# Tuning a minibinder against a bacterial sorting domain

The target, a secretion system C-terminal sorting domain-containing protein from a bacterium: MWRNPTGINRFPERTFIDKIPSLTTGVLRIRFGLAKEGYVNIQVYDLTGRCVETIVNKRMGRGYYNITRSFYSHPDGVYFVKMRVGEISRMEKIIRLR

The starting binder, 75 residues long: QNLSNLTRRNAKRMIAAYRFMRDDFRAYRASGMSAAEARRRIRARVDRYVERHPSLEPYRRVLYEWLDELVEELR

Here is the predicted structure of the unmutated complex.
Amino acid sequence: MWRNPTGINRFPERTFIDKIPSLTTGVLRIRFGLAKEGYVNIQVYDLTGRCVETIVNKRMGRGYYNITRSFYSHPDGVYFVKMRVGEISRMEKIIRLR
Amino acid sequence: QNLSNLTRRNAKRMIAAYRFMRDDFRAYRASGMSAAEARRRIRARVDRYVERHPSLEPYRRVLYEWLDELVEELR
Repeated sequence: MWRNPTGINRFPERTFIDKIPSLTTGVLRIRFGLAKEGYVNIQVYDLTGRCVETIVNKRMGRGYYNITRSFYSHPDGVYFVKMRVGEISRMEKIIRLR
Repeated sequence: QNLSNLTRRNAKRMIAAYRFMRDDFRAYRASGMSAAEARRRIRARVDRYVERHPSLEPYRRVLYEWLDELVEELR
């Protein structure tokens, strides 16, 4: 769920990563928030464990983020999105279908 | 979920675990084993794998979730 607080707070109270839909047809959408400036690293791995794309690798300021990436150039199959947003980490399995 | 840093090495280990879970399930089913028994054996292997790699302990539940999804998809 996107955590836009309907205009009451322009900044998240906590750093968070939203759940990524487990199925995609070619677009990867990643929503997260930073309660304070922090490092963000988001990478996609294939089943062999190879990093096939780096989506984010930089320090980012306080705020809400919605990152969209085209995934059409990659074959259908299972992929893993590894995310570090500030001090939290998560890895989610996604299935790319045409 | 946010209690430990997920390193590249641990991410690769989790992906390797997904592979052996999928491969084992397919093999057990092809041999005539029930989905429930196959799941049980594979979960035991996941437990041993995490014991070998204690840094994966924060992600054990994620591996169980992946196994449950895999069983539902392939049974």

The site lies on the target's strands and an adjoining loop. Target Y45, L47, V78, F80, M91 and I95 form a largely hydrophobic surface, bordered by the positive charges of K82 and K93. The binder meets it with its N-terminal loop, helix 1 and helix 3.

All structures and outcomes here are computed predictions, and none has been confirmed by experiment. Each variant is built on the best design so far and compared with it.

## The N-terminal loop and the aromatic residues

The first change is L6->D, at a binder loop leucine that rests against target K82 and M91. The variant ranks far worse and is dropped. It has no reliable placement on the target. Aspartate might seem a good partner for lysine, but it probably cannot replace the nonpolar contact with methionine and the lysine's hydrocarbon stem.

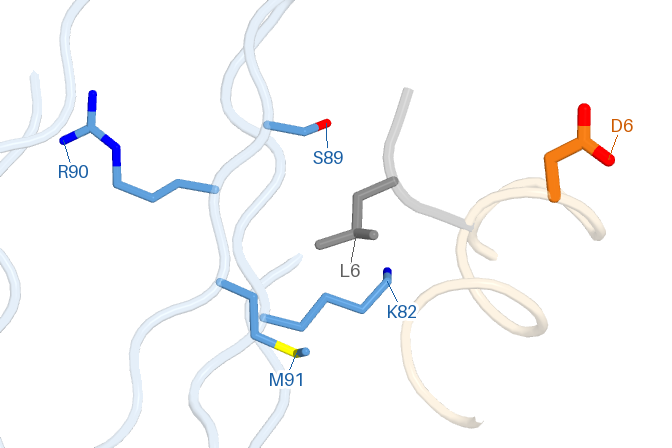
L6->D beside target K82, S89, R90 and M91, with the old side chain in gray, the new one in orange and target residues in blue. In every panel, a dashed line is a polar contact in that particular model; the text goes by what most predictions agree on, which may be fewer bonds.

N2->S shortens a binder loop residue that lies against target I88. The change is predicted to be tolerated, with about the same rank, and is not kept. Serine makes no lasting contact, which suggests that touching I88 contributes little.

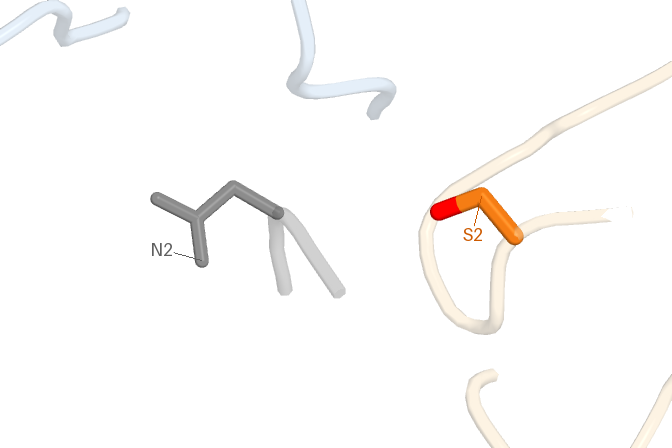
N2->S, with no target residue near enough to be drawn.

The next variant combines N5->S, Y18->I and W66->K. In the binder, loop residue N5 only grazes target R84 and S89, Y18 of helix 1 covers target L47, V78, F80 and K93, and W66 of helix 3 lies on target F80, M91 and K93. The set is predicted to be very damaging, and no dependable complex emerges. Losing both aromatic rings and placing a lysine near target K93 are plausible causes, though their effects cannot be separated.

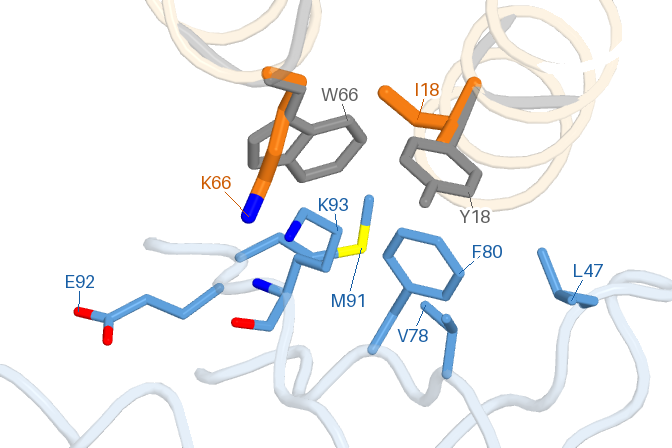
W66->K and Y18->I around target L47, V78, F80, M91 and K93.

L6->E comes with A11->G and R22->N, both in helix 1. Binder L6 and A11 each contact target K82 and M91, while R22 brushes target L47. This variant ranks far worse, with an uncertain binding mode. An acid at position 6 may again be at fault, but glycine also removes a packing methyl group and tends to loosen a helix.

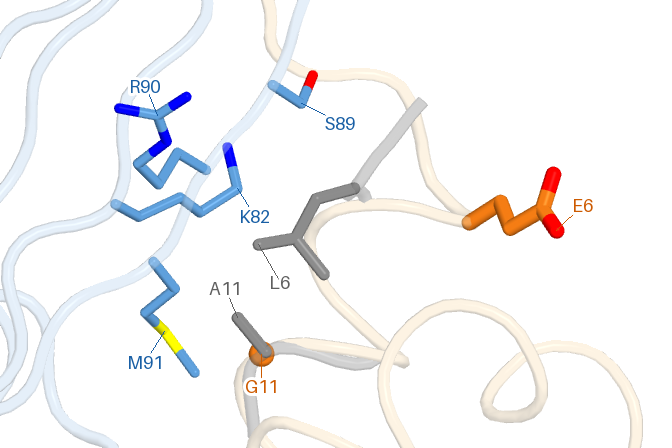
L6->E and A11->G near target K82, S89, R90 and M91.

N5->D alone puts a charge on the binder loop residue that skims target R84 and S89. The predicted damage is large, and the binder loses its defined position. So light a contact does not explain the result, especially with a positive arginine nearby.

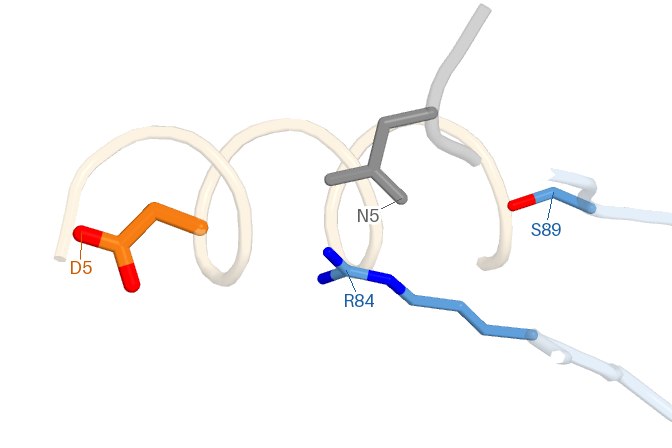
N5->D next to target R84 and S89.

Q1->N and S4->D alter the same loop, where binder Q1 lightly touches target S89 and R90, and S4 just reaches S89. The pair ranks better and becomes the best design so far. N1 has no stable partner, D4 still grazes S89, and binder I15 gains contact with target M91. Negative charge near target R84 and R90 may help, although no salt bridge appears and neither change is tested alone.

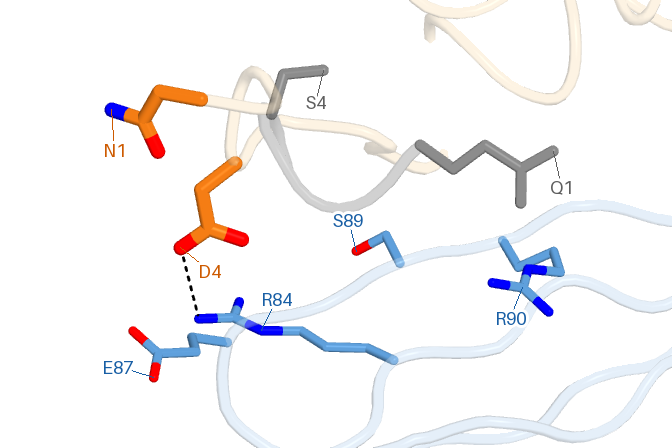
S4->D and Q1->N near target R84, E87, S89 and R90.

## Helix 1 and the target's L47 loop

D4->E, I15->T and E65->M are tried together. Binder D4 sits at the margin by target S89, and E65 in helix 3 has no consistent partner, but I15 in helix 1 nestles among target Y45, L47, G49, F80 and M91. The variant ranks far worse and cannot be placed with confidence. The likeliest culprit is threonine, which brings a smaller, polar side chain into a hydrophobic hollow.

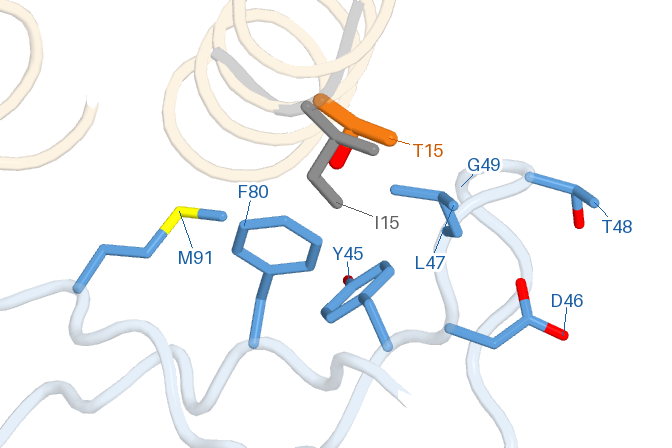
I15->T among target Y45, L47, G49, F80 and M91.

Another variant joins R19->L, Y59->L and E69->Q. Binder R19, in helix 1, leans on target L47 and hydrogen bonds to its backbone. In helix 3, Y59 brushes target S89 and E69 forms a salt bridge with target K93. The combination is predicted to be highly damaging and yields no trustworthy complex. Leucine cannot donate arginine's hydrogen bond and glutamine cannot form a salt bridge, so either loss could matter.

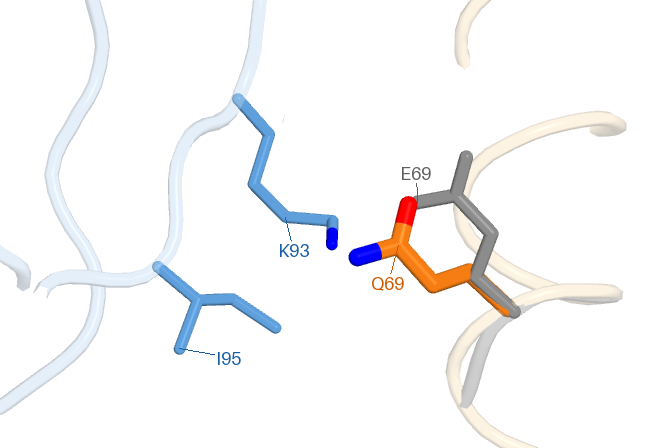
E69->Q beside target K93 and I95.

I15->M keeps a hydrophobic side chain in the hollow around target Y45, L47 and F80. It ranks far worse, leaving the binder's position unresolved. Hydrophobicity alone seems insufficient: compact, branched isoleucine probably fits where long, flexible methionine does not.

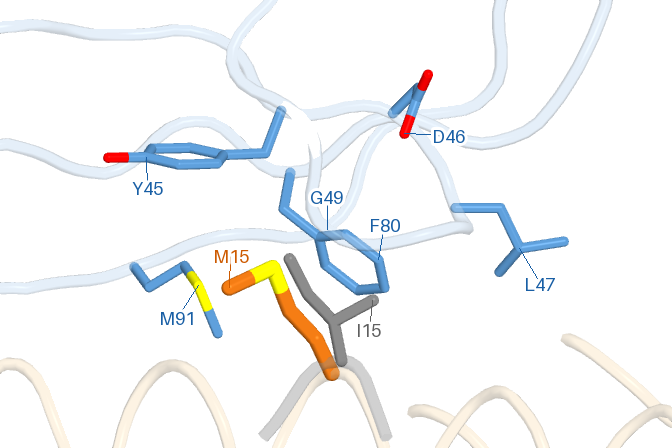
I15->M with target Y45, D46, L47, G49, F80 and M91.

R19->A trims the binder arginine that holds the backbone of target L47. This is predicted to be strongly damaging. Alanine still touches L47, and binder L6 gains a backbone hydrogen bond to target S89, but the bond to L47 is gone. Arginine's reach and polar tip appear to matter.

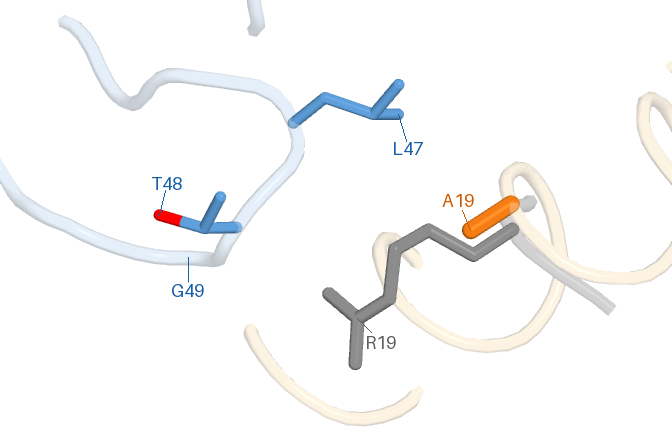
R19->A by target L47, T48 and G49.

R19->Q offers target L47 a side chain that can still donate hydrogen bonds. The variant also ranks far worse, and no convincing arrangement is found. Glutamine is shorter and uncharged, so it may not reach or hold the backbone as arginine does. Binder R19 stays.

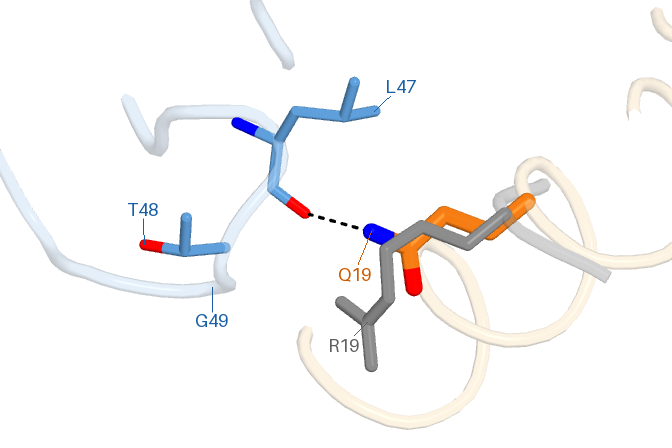
R19->Q by target L47, T48 and G49.

## The flanks around target K82 and K93

L6->A is paired with E73->S. In the best design so far, binder L6 contacts target K82, R90 and M91, and E73 in helix 3 forms a salt bridge with target K93. The pair ranks far worse, with no settled binding mode. Both side chains shrink, presumably giving up packing on one flank and charge pairing on the other.

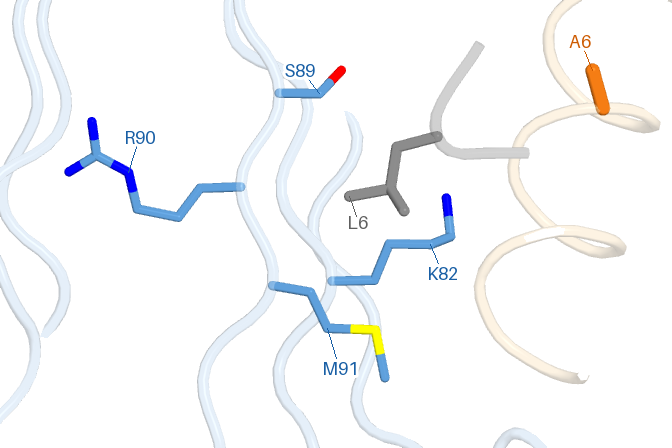
L6->A near target K82, S89, R90 and M91.

E69->L replaces the binder's other salt bridge partner for target K93. On its own it is predicted to be very damaging, and the modelled complex becomes unreliable. Leucine cannot balance the lysine's charge, which suggests that this pairing is important.

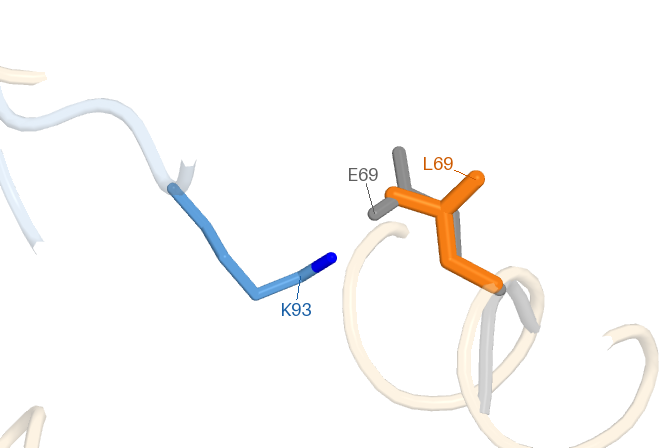
E69->L facing target K93.

R8->V changes a binder residue in helix 1 that lies against target Y45 and hydrogen bonds to it. The change is predicted to be advantageous and is carried forward. Valine only grazes target Y45 and K82, and binder I15 loses its contact with M91, so new packing does not explain the gain. Removing a positive charge near target K82 may be worth more than the hydrogen bond.

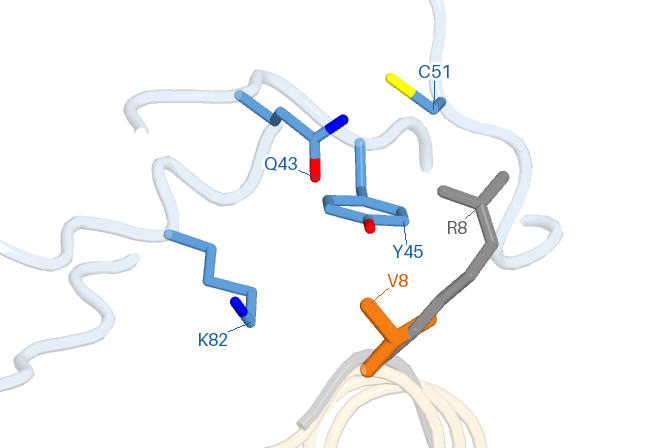
R8->V near target Q43, Y45, C51 and K82.

Next come N1->D, K12->R and E73->R. Binder N1 just reaches target R90, K12 in helix 1 skims target Y45 and G49, and E73 pairs with target K93. The variant ranks far worse and lacks a credible placement. Reversing the charge beside K93 could turn attraction into repulsion, though the other changes may share the blame.

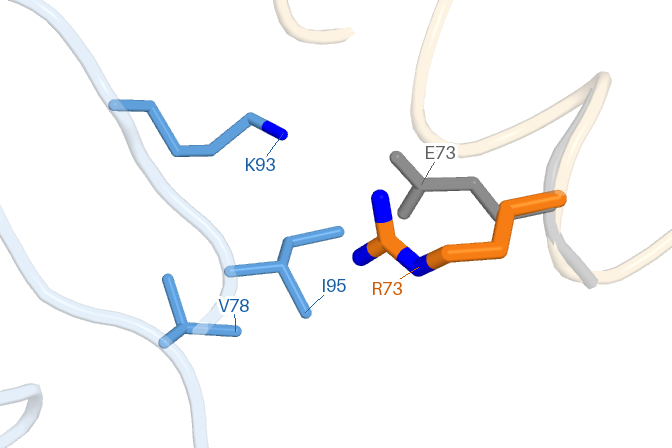
E73->R near target V78, K93 and I95.

N2->E, V8->T and M14->L act where binder N2 meets target I88, V8 brushes target Y45 and K82, and M14 in helix 1 rests on target M91. The set ranks worse and is not kept. E2 has no steady partner, while T8 and L14 keep their predecessors' contacts. These small differences give no clear reason for the decline.

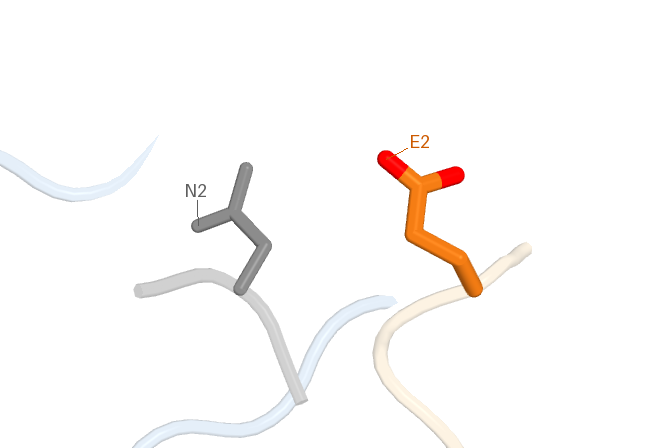
N2->E, with no target residue within drawing range.

I15->M returns, now in the design carrying V8, where binder I15 contacts target Y45, L47, G49 and F80. Once more the predicted damage is large and the binder's placement uncertain. The same result in two backgrounds supports a preference for isoleucine's shape.

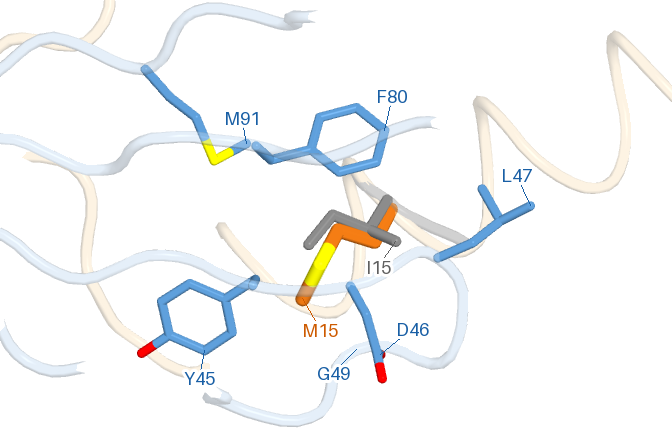
I15->M in the V8 design, with target Y45, L47, G49, F80 and M91.

## The target's S89 to M91 strand and its neighbors

N2->S, V8->D and E73->M are combined. Beforehand, binder N2 lies against target I88, V8 grazes target Y45 and K82, and E73 pairs with target K93. The variant ranks better and becomes the best design so far. S2 makes no lasting contact, D8 forms a salt bridge with target K82, and M73 settles on target I95.

The binder's loop gains contacts too: L3 lies on target M91 and bonds to it backbone to backbone, and D4 forms a salt bridge with target R90. Meanwhile binder L6, M14 and I15 lose their contacts with target K82, M91 and G49, respectively. N2->S was neutral earlier, so D8 and M73 are the likelier contributors, but neither is isolated.

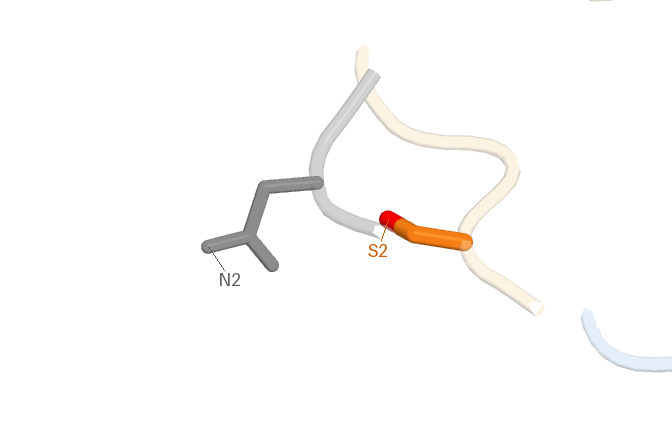
N2->S, with no target residue close enough to appear.

N1->W and L3->W put large rings in the binder's loop, where N1 has no regular partner and L3 holds target M91 through both side chain and backbone. The pair ranks far worse and is dropped. W1 finds no steady contact, while W3 spreads over target S89, R90 and M91. Binder L6 gains a backbone hydrogen bond to target S89, and M14 and I15 regain M91 and G49. However, the backbone bonds from binder positions 3 and 5 to target M91 and S89 disappear, as does the D4 salt bridge. The added bulk probably pushes the loop out of alignment with the strand.

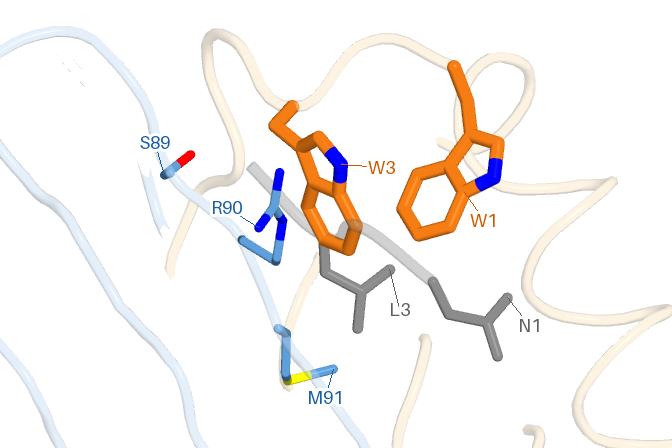
L3->W and N1->W beside target S89, R90 and M91.

## What this target wants from a binder

The best design overall carries Q1->N, N2->S, S4->D, R8->D and E73->M. It ranks far better than the start, and its predicted interface is confident.

Its sequence: NSLDNLTDRNAKRMIAAYRFMRDDFRAYRASGMSAAEARRRIRARVDRYVERHPSLEPYRRVLYEWLDELVEMLR

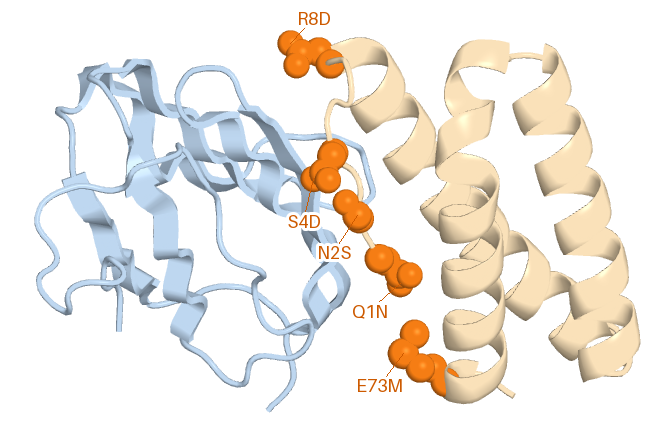
The whole final complex, with the target in pale blue, the binder in pale orange and side chains that differ from the start as orange spheres.

The predictions favor a closely fitted hydrophobic center. Binder I15 sits among target Y45, L47, F80 and M91, where methionine is a poor substitute. Binder Y18 and W66 cover target F80 and K93, though they were only changed together. Binder L6 and A11 contact target M91, and M73 contacts target I95. Position 19 favors arginine against target L47, even though its hydrogen bond is absent from the final model.

Around that center, the predictions favor acids facing the target's positive charges: binder D4 with R90, D8 with K82 and E69 with K93. They also favor a loop that follows the target's strand, with backbone hydrogen bonds from binder L3 to M91 and from N5 to S89.

Placement of charge matters, since aspartate at binder position 5 or 6 is predicted to be very damaging. Other things to avoid are shortening R19, replacing E69 with a nonpolar residue and crowding the start of the loop with tryptophans.